Designing a minibinder for a MucR family transcriptional regulator

The target is a MucR family transcriptional regulator from Alphaproteobacteria.

Target sequence: MEQKSEITDMVVEIVSAYVGNNAVSPNDVPSLIQSIYGALNGLSNAATAEPAQPQTPAVSVKKSISDEYIVCLEDGRKFKSLKRHLRTKYNMSPEDYRAKWNLPKDYPMVAPSYAAARSDLAKQMGLGQGGRQKPSPARATRRKAAQ

Starting minibinder sequence: GGGGKKEKKEEKEEKEEQEFMSEIMSKLIKRVRKLLKKKLSKAQLMYVGTMINVLFAMAEDLELTPELAELSKEIFKLARELFKAMREFKKENQ

The two are predicted to dock like this:
């Protein structure tokens, strides 16, 4: 498609304006962009889950965790975060993944350096908001995306 | 069934989607870098911070390739530049 550069410019303008004019969670933007991409290519993402793989991990559990990435035990691919990859490709929750491979409850879904970087940025952004951060009392029952 | 043929088609589509997402990231990085060359208001600093978080979130969804590793380095560099700009803003407003 020779119009790829025009499309990406349009998406950049939409994202830039959307972030500037709306209270948007950064975590929702990649899904929005992926949806735009799918609509432009006529793709329906109805059921792209792959069948379950044999019970042999692609790498050892010990080697699956690095400071900068995590290796998916299903396919050996490297990611900064496994959550969306597992959900979109295998229709698998983090808990399903941990159960399948007998992983500890604290097995990370996000590479440690990435989690730290995002935490540091959120903390620095709080300086611009007056610095007072309270836990949300309502977070325990948030079910916007029921199964 | 015909697993090899279907599997190759899915890999090609995944690579094309990743290239699309990477191009978006590259363009957003350039836009944020230009903003950071200016003296920014508090609101503009917050906007840049949100955009850098969007970039981190985009990188989290993609398979790690040498290209994504380079883009990730650029995102971390932007974050460091933002932290410097925020410290300078704080000094000027004390």
């Amino acid at each position: 498609m020779e119009q790829k550069s025009e499309i990406t410019d349009m998406v950049v303008e939409i994202v830039s304006a959307y972030v500037g004019n709306n209270a948007v969670s950064p975590n929702d933007v990649p899904s929005l962009i992926q949806s735009i991409y799918g609509a432009l290519n006529g793709l329906s993402n109805a059921a792209t889950a792959e069948p379950a793989q044999p019970q042999t991990p692609a790498v050892s559990v010990k080697k699956s965790i690095s400071d900068e990435y995590i290796v998916c035990l299903e396919d050996g691919r490297k990611f900064k975060s496994l959550k969306r990859h597992l959900r979109t490709k295998y229709n698998m929750s983090p808990e399903d993944y941990r159960a399948k491979w007998n992983l500890p409850k604290d097995y990370p879904m996000v590479a440690p350096s990435y989690a730290a970087a995002r935490s540091d940025l959120a903390k620095q952004m709080g300086l611009g908001q007056g610095g007072r951060q309270k836990p949300s009392p309502a977070r325990a029952t948030r079910r916007k995306a029921a199964q | 069934g015909g697993g090899g043929k279907k599997e190759k088609k899915e890999e090609k589509e995944e690579k094309e989607e990743q290239e699309f997402m990477s191009e978006i990231m590259s363009k957003l990085i350039k836009r944020v870098r230009k903003l950071l060359k200016k003296k920014l208001s508090k609101a503009q600093l917050m906007y840049v911070g949100t955009m850098i978080n969007v970039l981190f979130a985009m990188a989290e969804d993609l398979e790690l390739t040498p290209e994504l590793a380079e883009l990730s380095k650029e995102i971390f560099k932007l974050a460091r530049e933002l932290f410097k700009a925020m410290r300078e803003f704080k000094k000027e407003n004390q």

All structures and binding effects here are computed estimates, and none has been tested experimentally.

Trial 1. Is L64T likely to make the binder stickier toward the target? Prediction: No, likely unchanged. This binder loop position trades leucine for a smaller, polar side chain. Neither version is placed reliably on the target, so there are no contacts to compare. The starting design remains the parent sequence.

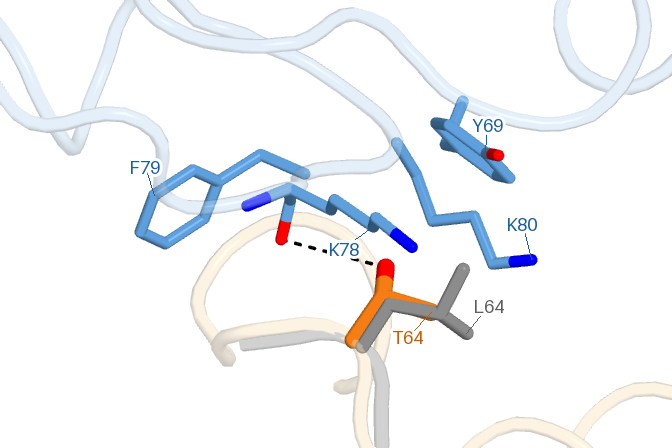
L64T near target Y69, K78, F79 and K80, with the old side chain gray, the new one orange and target residues blue. Each close-up shows one of several predicted models, with close polar atoms joined by dashes; the text goes by what most predictions agree on, which may be fewer bonds.

Trial 2. Would you expect E60Y, E63A and F83L together to improve, impair or maintain binding? Prediction: They likely impair it. The substitutions remove negative charges from the binder's second helix and the following loop, and an aromatic ring from its third helix. The binding arrangement stays uncertain, and no single substitution can be blamed. All are dropped.

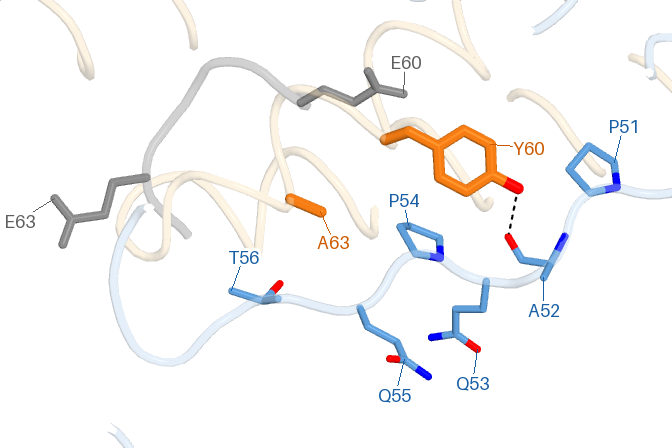
E60Y and E63A near target P51 through T56, with the old binder laid onto the new pose.

Trial 3. What is the predicted net effect of F56M on binding? Prediction: No net effect. A flexible hydrophobic side chain replaces a ring in the binder's second helix, but neither yields a dependable model of the complex. F56 stays.

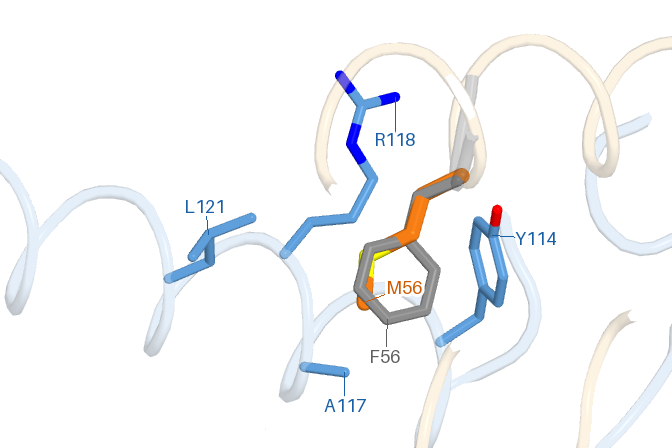
F56M with target Y114, A117, R118 and L121.

Trial 4. Does N53Q give better predicted affinity than the parent sequence? Prediction: No, about equal affinity. Contacts can now be assigned, with the longer amide in the binder's second helix resting against target P26, L121 and M125. That brings no clear advantage, and the substitution is not kept.

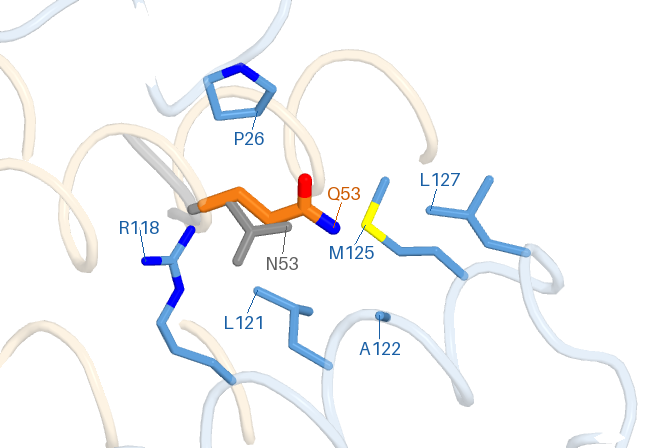
N53Q with surrounding target residues, including P26, L121 and M125.

Trial 5. Are N53E and A79Q together expected to strengthen or weaken the complex? Prediction: They strengthen it greatly. Where the parent sequence has no settled placement, binder E53 now lies against target P26 and L121, while Q79, in the third helix, hydrogen bonds to the backbone of target A117. Alanine's side chain cannot make that bond, so glutamine may help fix the orientation, though neither substitution is tested alone. Both enter the parent sequence.

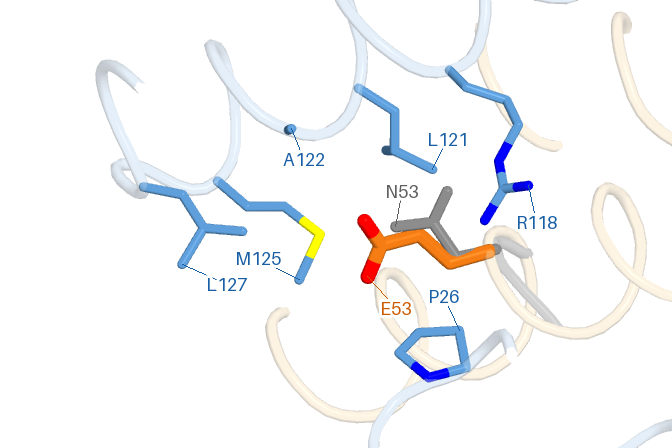
N53E with surrounding target residues, including P26, R118 and L121.

Trial 6. Is F83K likely to make the binder stickier? Prediction: No, likely less sticky. From the binder's third helix, F83 covers D120, L121 and Q124 on a target helix, whereas lysine reaches only Q124. A broad nonpolar ring probably shields L121 better than a slender charged chain can. F83 stays.

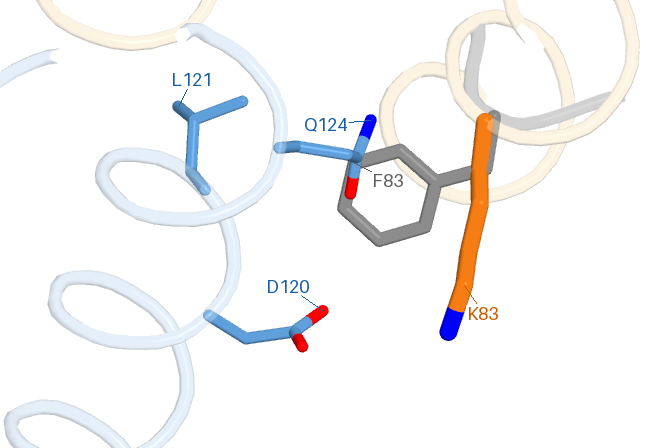
F83K with target D120, L121 and Q124.

Trial 7. Would you expect G49A to improve, impair or maintain binding? Prediction: It likely impairs binding severely. G49, in the binder's second helix, only grazes target L121 and M125, while alanine presses against M125. The helices may approach so closely here that even a methyl group gets in the way. The parent sequence keeps its glycine.

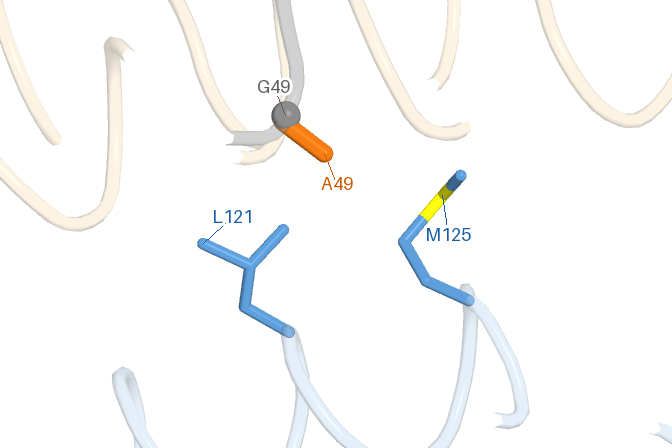
G49A with target L121 and M125.

Trial 8. What is the predicted net effect of A59G on binding? Prediction: A net gain. A59, late in the binder's second helix, sits against target Y114, and glycine just brushes Y114 and K80. Elsewhere, binder F20 gains contact with target I33, M21 with P30, and Q79 with A117. Removing the methyl group may let the whole binder settle more snugly, outweighing glycine's usual cost to a helix. A59G joins the parent sequence.

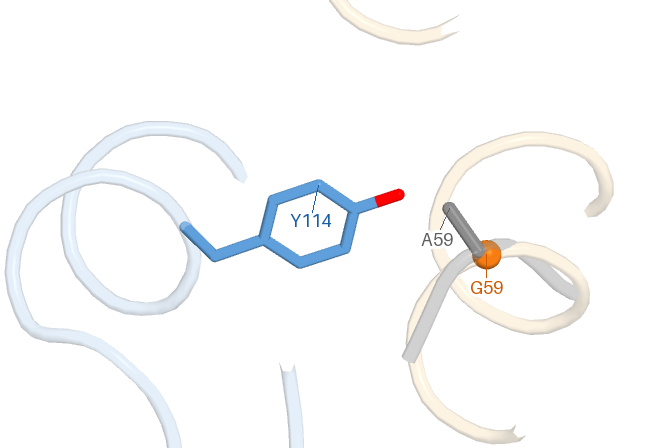
A59G beside target Y114.

Trial 9. Does E23D give better predicted affinity than the parent sequence? Prediction: No, about equal affinity. Either acid, in the binder's first helix, touches target T8 and hydrogen bonds to it, so the shorter one seems to suffice. Binder M21 loses contact with target P30, and L28 with V15, at no evident cost. E23 stays.

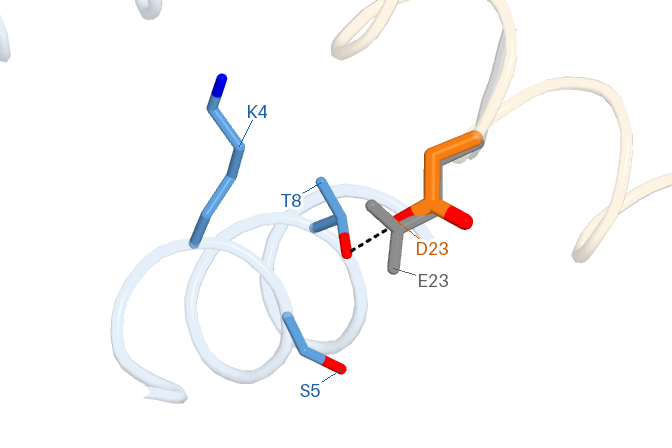
E23D with target K4, S5 and T8.

Trial 10. Is E63W expected to strengthen or weaken the complex? Prediction: It weakens it considerably. Binder loop residue E63 lies along R77 and F79 of a target strand and forms a salt bridge with R77. Tryptophan keeps those neighbors but cannot pair charges, which probably explains much of the loss. Binder M21 also parts from target P30, and F76 from Y114. The substitution is dropped.

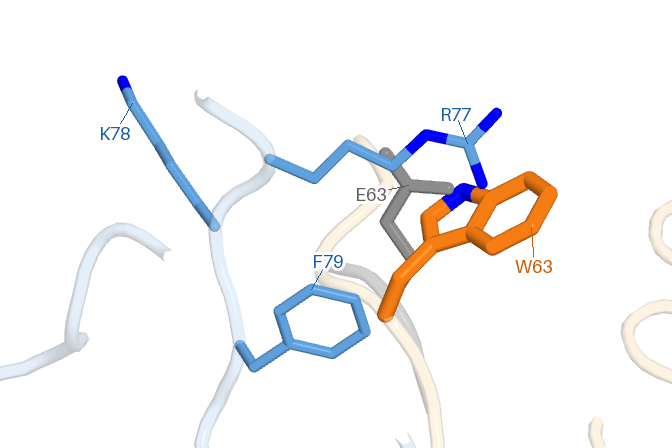
E63W with target R77, K78 and F79.

Trial 11. Is G49I likely to make the binder stickier? Prediction: No, likely less sticky. Glycine's light touch on target L121 and M125 gives way to isoleucine leaning on Q124 and M125. Binder Q79 gains contact with target L121, while M46 loses Q129. As with alanine, a side chain here may crowd the helices, although the contacts do not explain why the smaller alanine costs its parent sequence more. G49 stays.

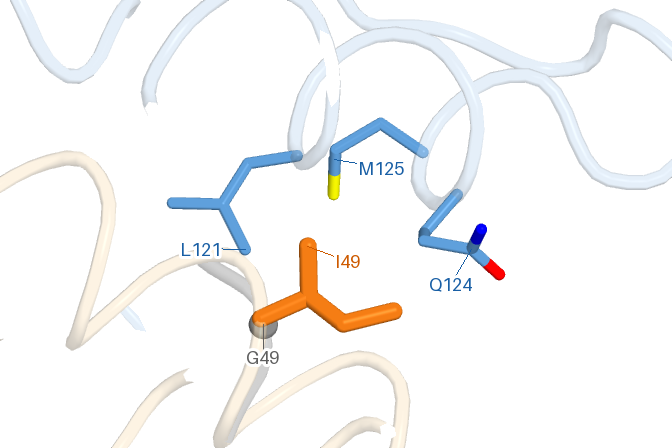
G49I with target L121, Q124 and M125.

Trial 12. Would you expect E63F to improve, impair or maintain binding? Prediction: It likely impairs binding severely. Phenylalanine retains contact with target F79 but loses R77 altogether, salt bridge included. Binder E17 also loses its backbone hydrogen bond to target Y37. With both aromatic replacements faring badly, the negative charge looks more valuable than a ring beside F79. E63 is retained.

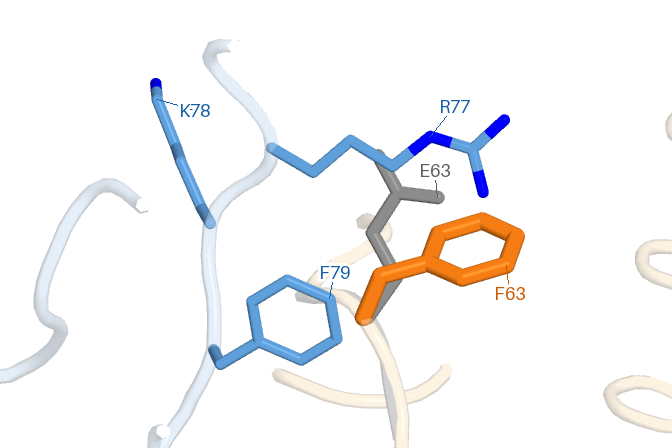
E63F with target R77, K78 and F79.

Trial 13. What is the predicted net effect of M46K on binding? Prediction: A net loss. M46, early in the binder's second helix, spreads across target M125, G128 and Q129, but lysine touches only M125. Nearby, binder K42 loses its hydrogen bond to the backbone of target G128. An uncharged, hydrophobic chain seems better suited to holding this end of the interface, and M46 stays.

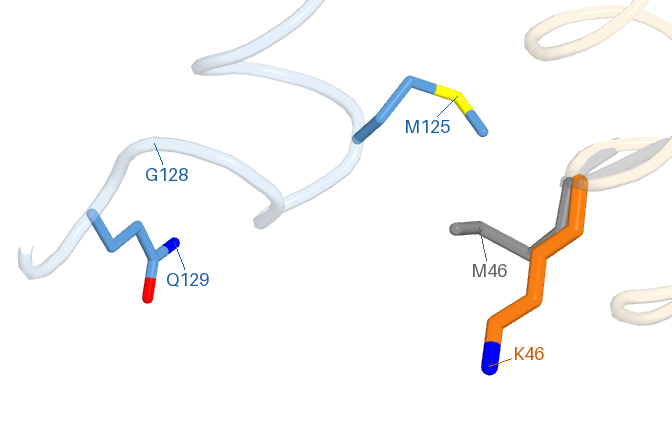
M46K with target M125, G128 and Q129.

Trial 14. Do E23D and K77Q together give better predicted affinity than the parent sequence? Prediction: No, about equal affinity. This time binder D23 only skims target T8, without glutamate's hydrogen bond, suggesting that the bond is dispensable. Position 77, in the binder's third helix, has no lasting contact with the target as lysine or glutamine. Neither substitution is carried forward.

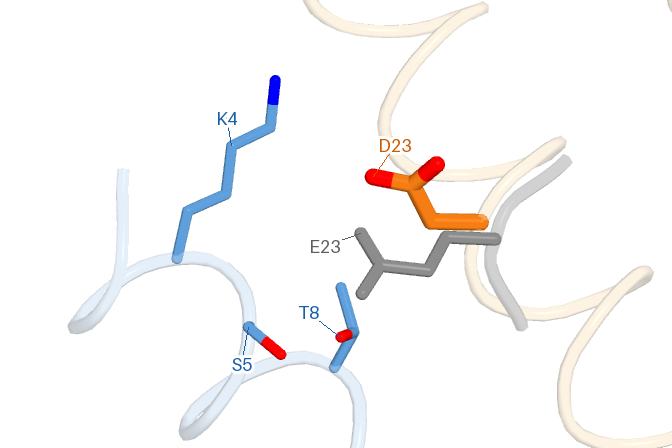
E23D, from the variant that also carries K77Q, with target K4, S5 and T8.

Trial 15. Are L28M, Y47E and L68F together expected to strengthen or weaken the complex? Prediction: They strengthen it. In the binder's first helix, M28 meets target V12 and V15 just as leucine does. In the second, E47 keeps contact with target G20 but gives up tyrosine's contact with V19 and its hydrogen bond to the S16 backbone. In the third, F68 reaches target K80, where leucine has no consistent partner. Binder K27 also gains contact with target D9, while E60 loses a backbone hydrogen bond with target S81. A ring against lysine's long carbon chain could help, but the credit cannot be divided. All three join the parent sequence.

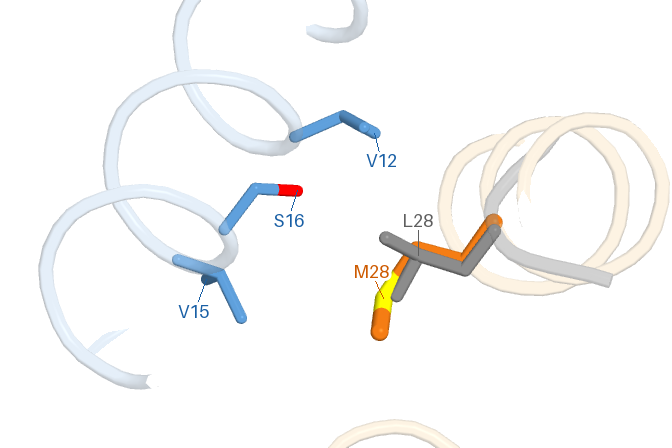
L28M with target V12, V15 and S16.

Trial 16. Are F20A and M58P together likely to make the binder stickier? Prediction: No, likely much less sticky. F20, in the binder's first helix, nestles among target I7, T8, I33 and Y37, and M58, in the second, meets P30 and I33. Neither replacement keeps hold of the target, and proline may also distort its helix. Binder E17 and E23 lose packing against target Y37 and T8, respectively. Binder L64 and S72 gain contacts with target K80, and binder E10 moves away from the like-charged target E50, but these changes apparently cannot offset the lost hydrophobic surface. Both substitutions are dropped.

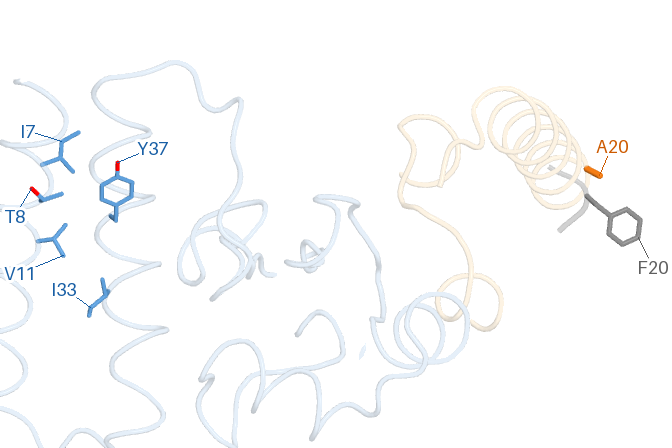
F20A with target I7, T8, V11, I33 and Y37.

The best design overall comes from trial 15 and carries L28M, Y47E, N53E, A59G, L68F and A79Q. It has a confidently modeled interface and is predicted to bind far better than the starting design.

Final sequence: GGGGKKEKKEEKEEKEEQEFMSEIMSKMIKRVRKLLKKKLSKAQLMEVGTMIEVLFAMGEDLELTPEFAELSKEIFKLQRELFKAMREFKKENQ

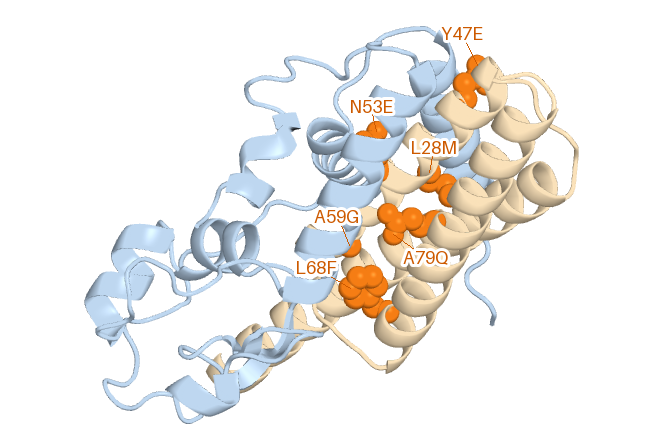
The final complex, with the target pale blue, the binder pale orange and side chains that differ from the start shown as orange spheres.

So what does this target want from a binder? The predictions favor hydrophobic coverage of two helical surfaces. Binder F20, M21, I24, M28 and M58 cover the patch around target V12, P30 and I33. Binder M46, F56, F76 and F83 line the stretch from target Y114 to Q129, where lysine is a poor replacement at binder position 46 or 83. Glycine is favored at binder positions 49 and 59, probably because it allows a close approach.

Among polar residues, the predictions favor E53 and Q79 as a pair, and an acid at binder position 63 facing target R77. The final model also pairs binder E60 and D61 with target R118 and R84, and binder K27 and R31 with target D9 and E13, though those salt bridges are not tested individually. Binder position 23 tolerates either acid. The changes to avoid, on these predictions, are added bulk at 49, an aromatic ring at 63, and stripping away the large hydrophobic side chains at 20 and 58 together.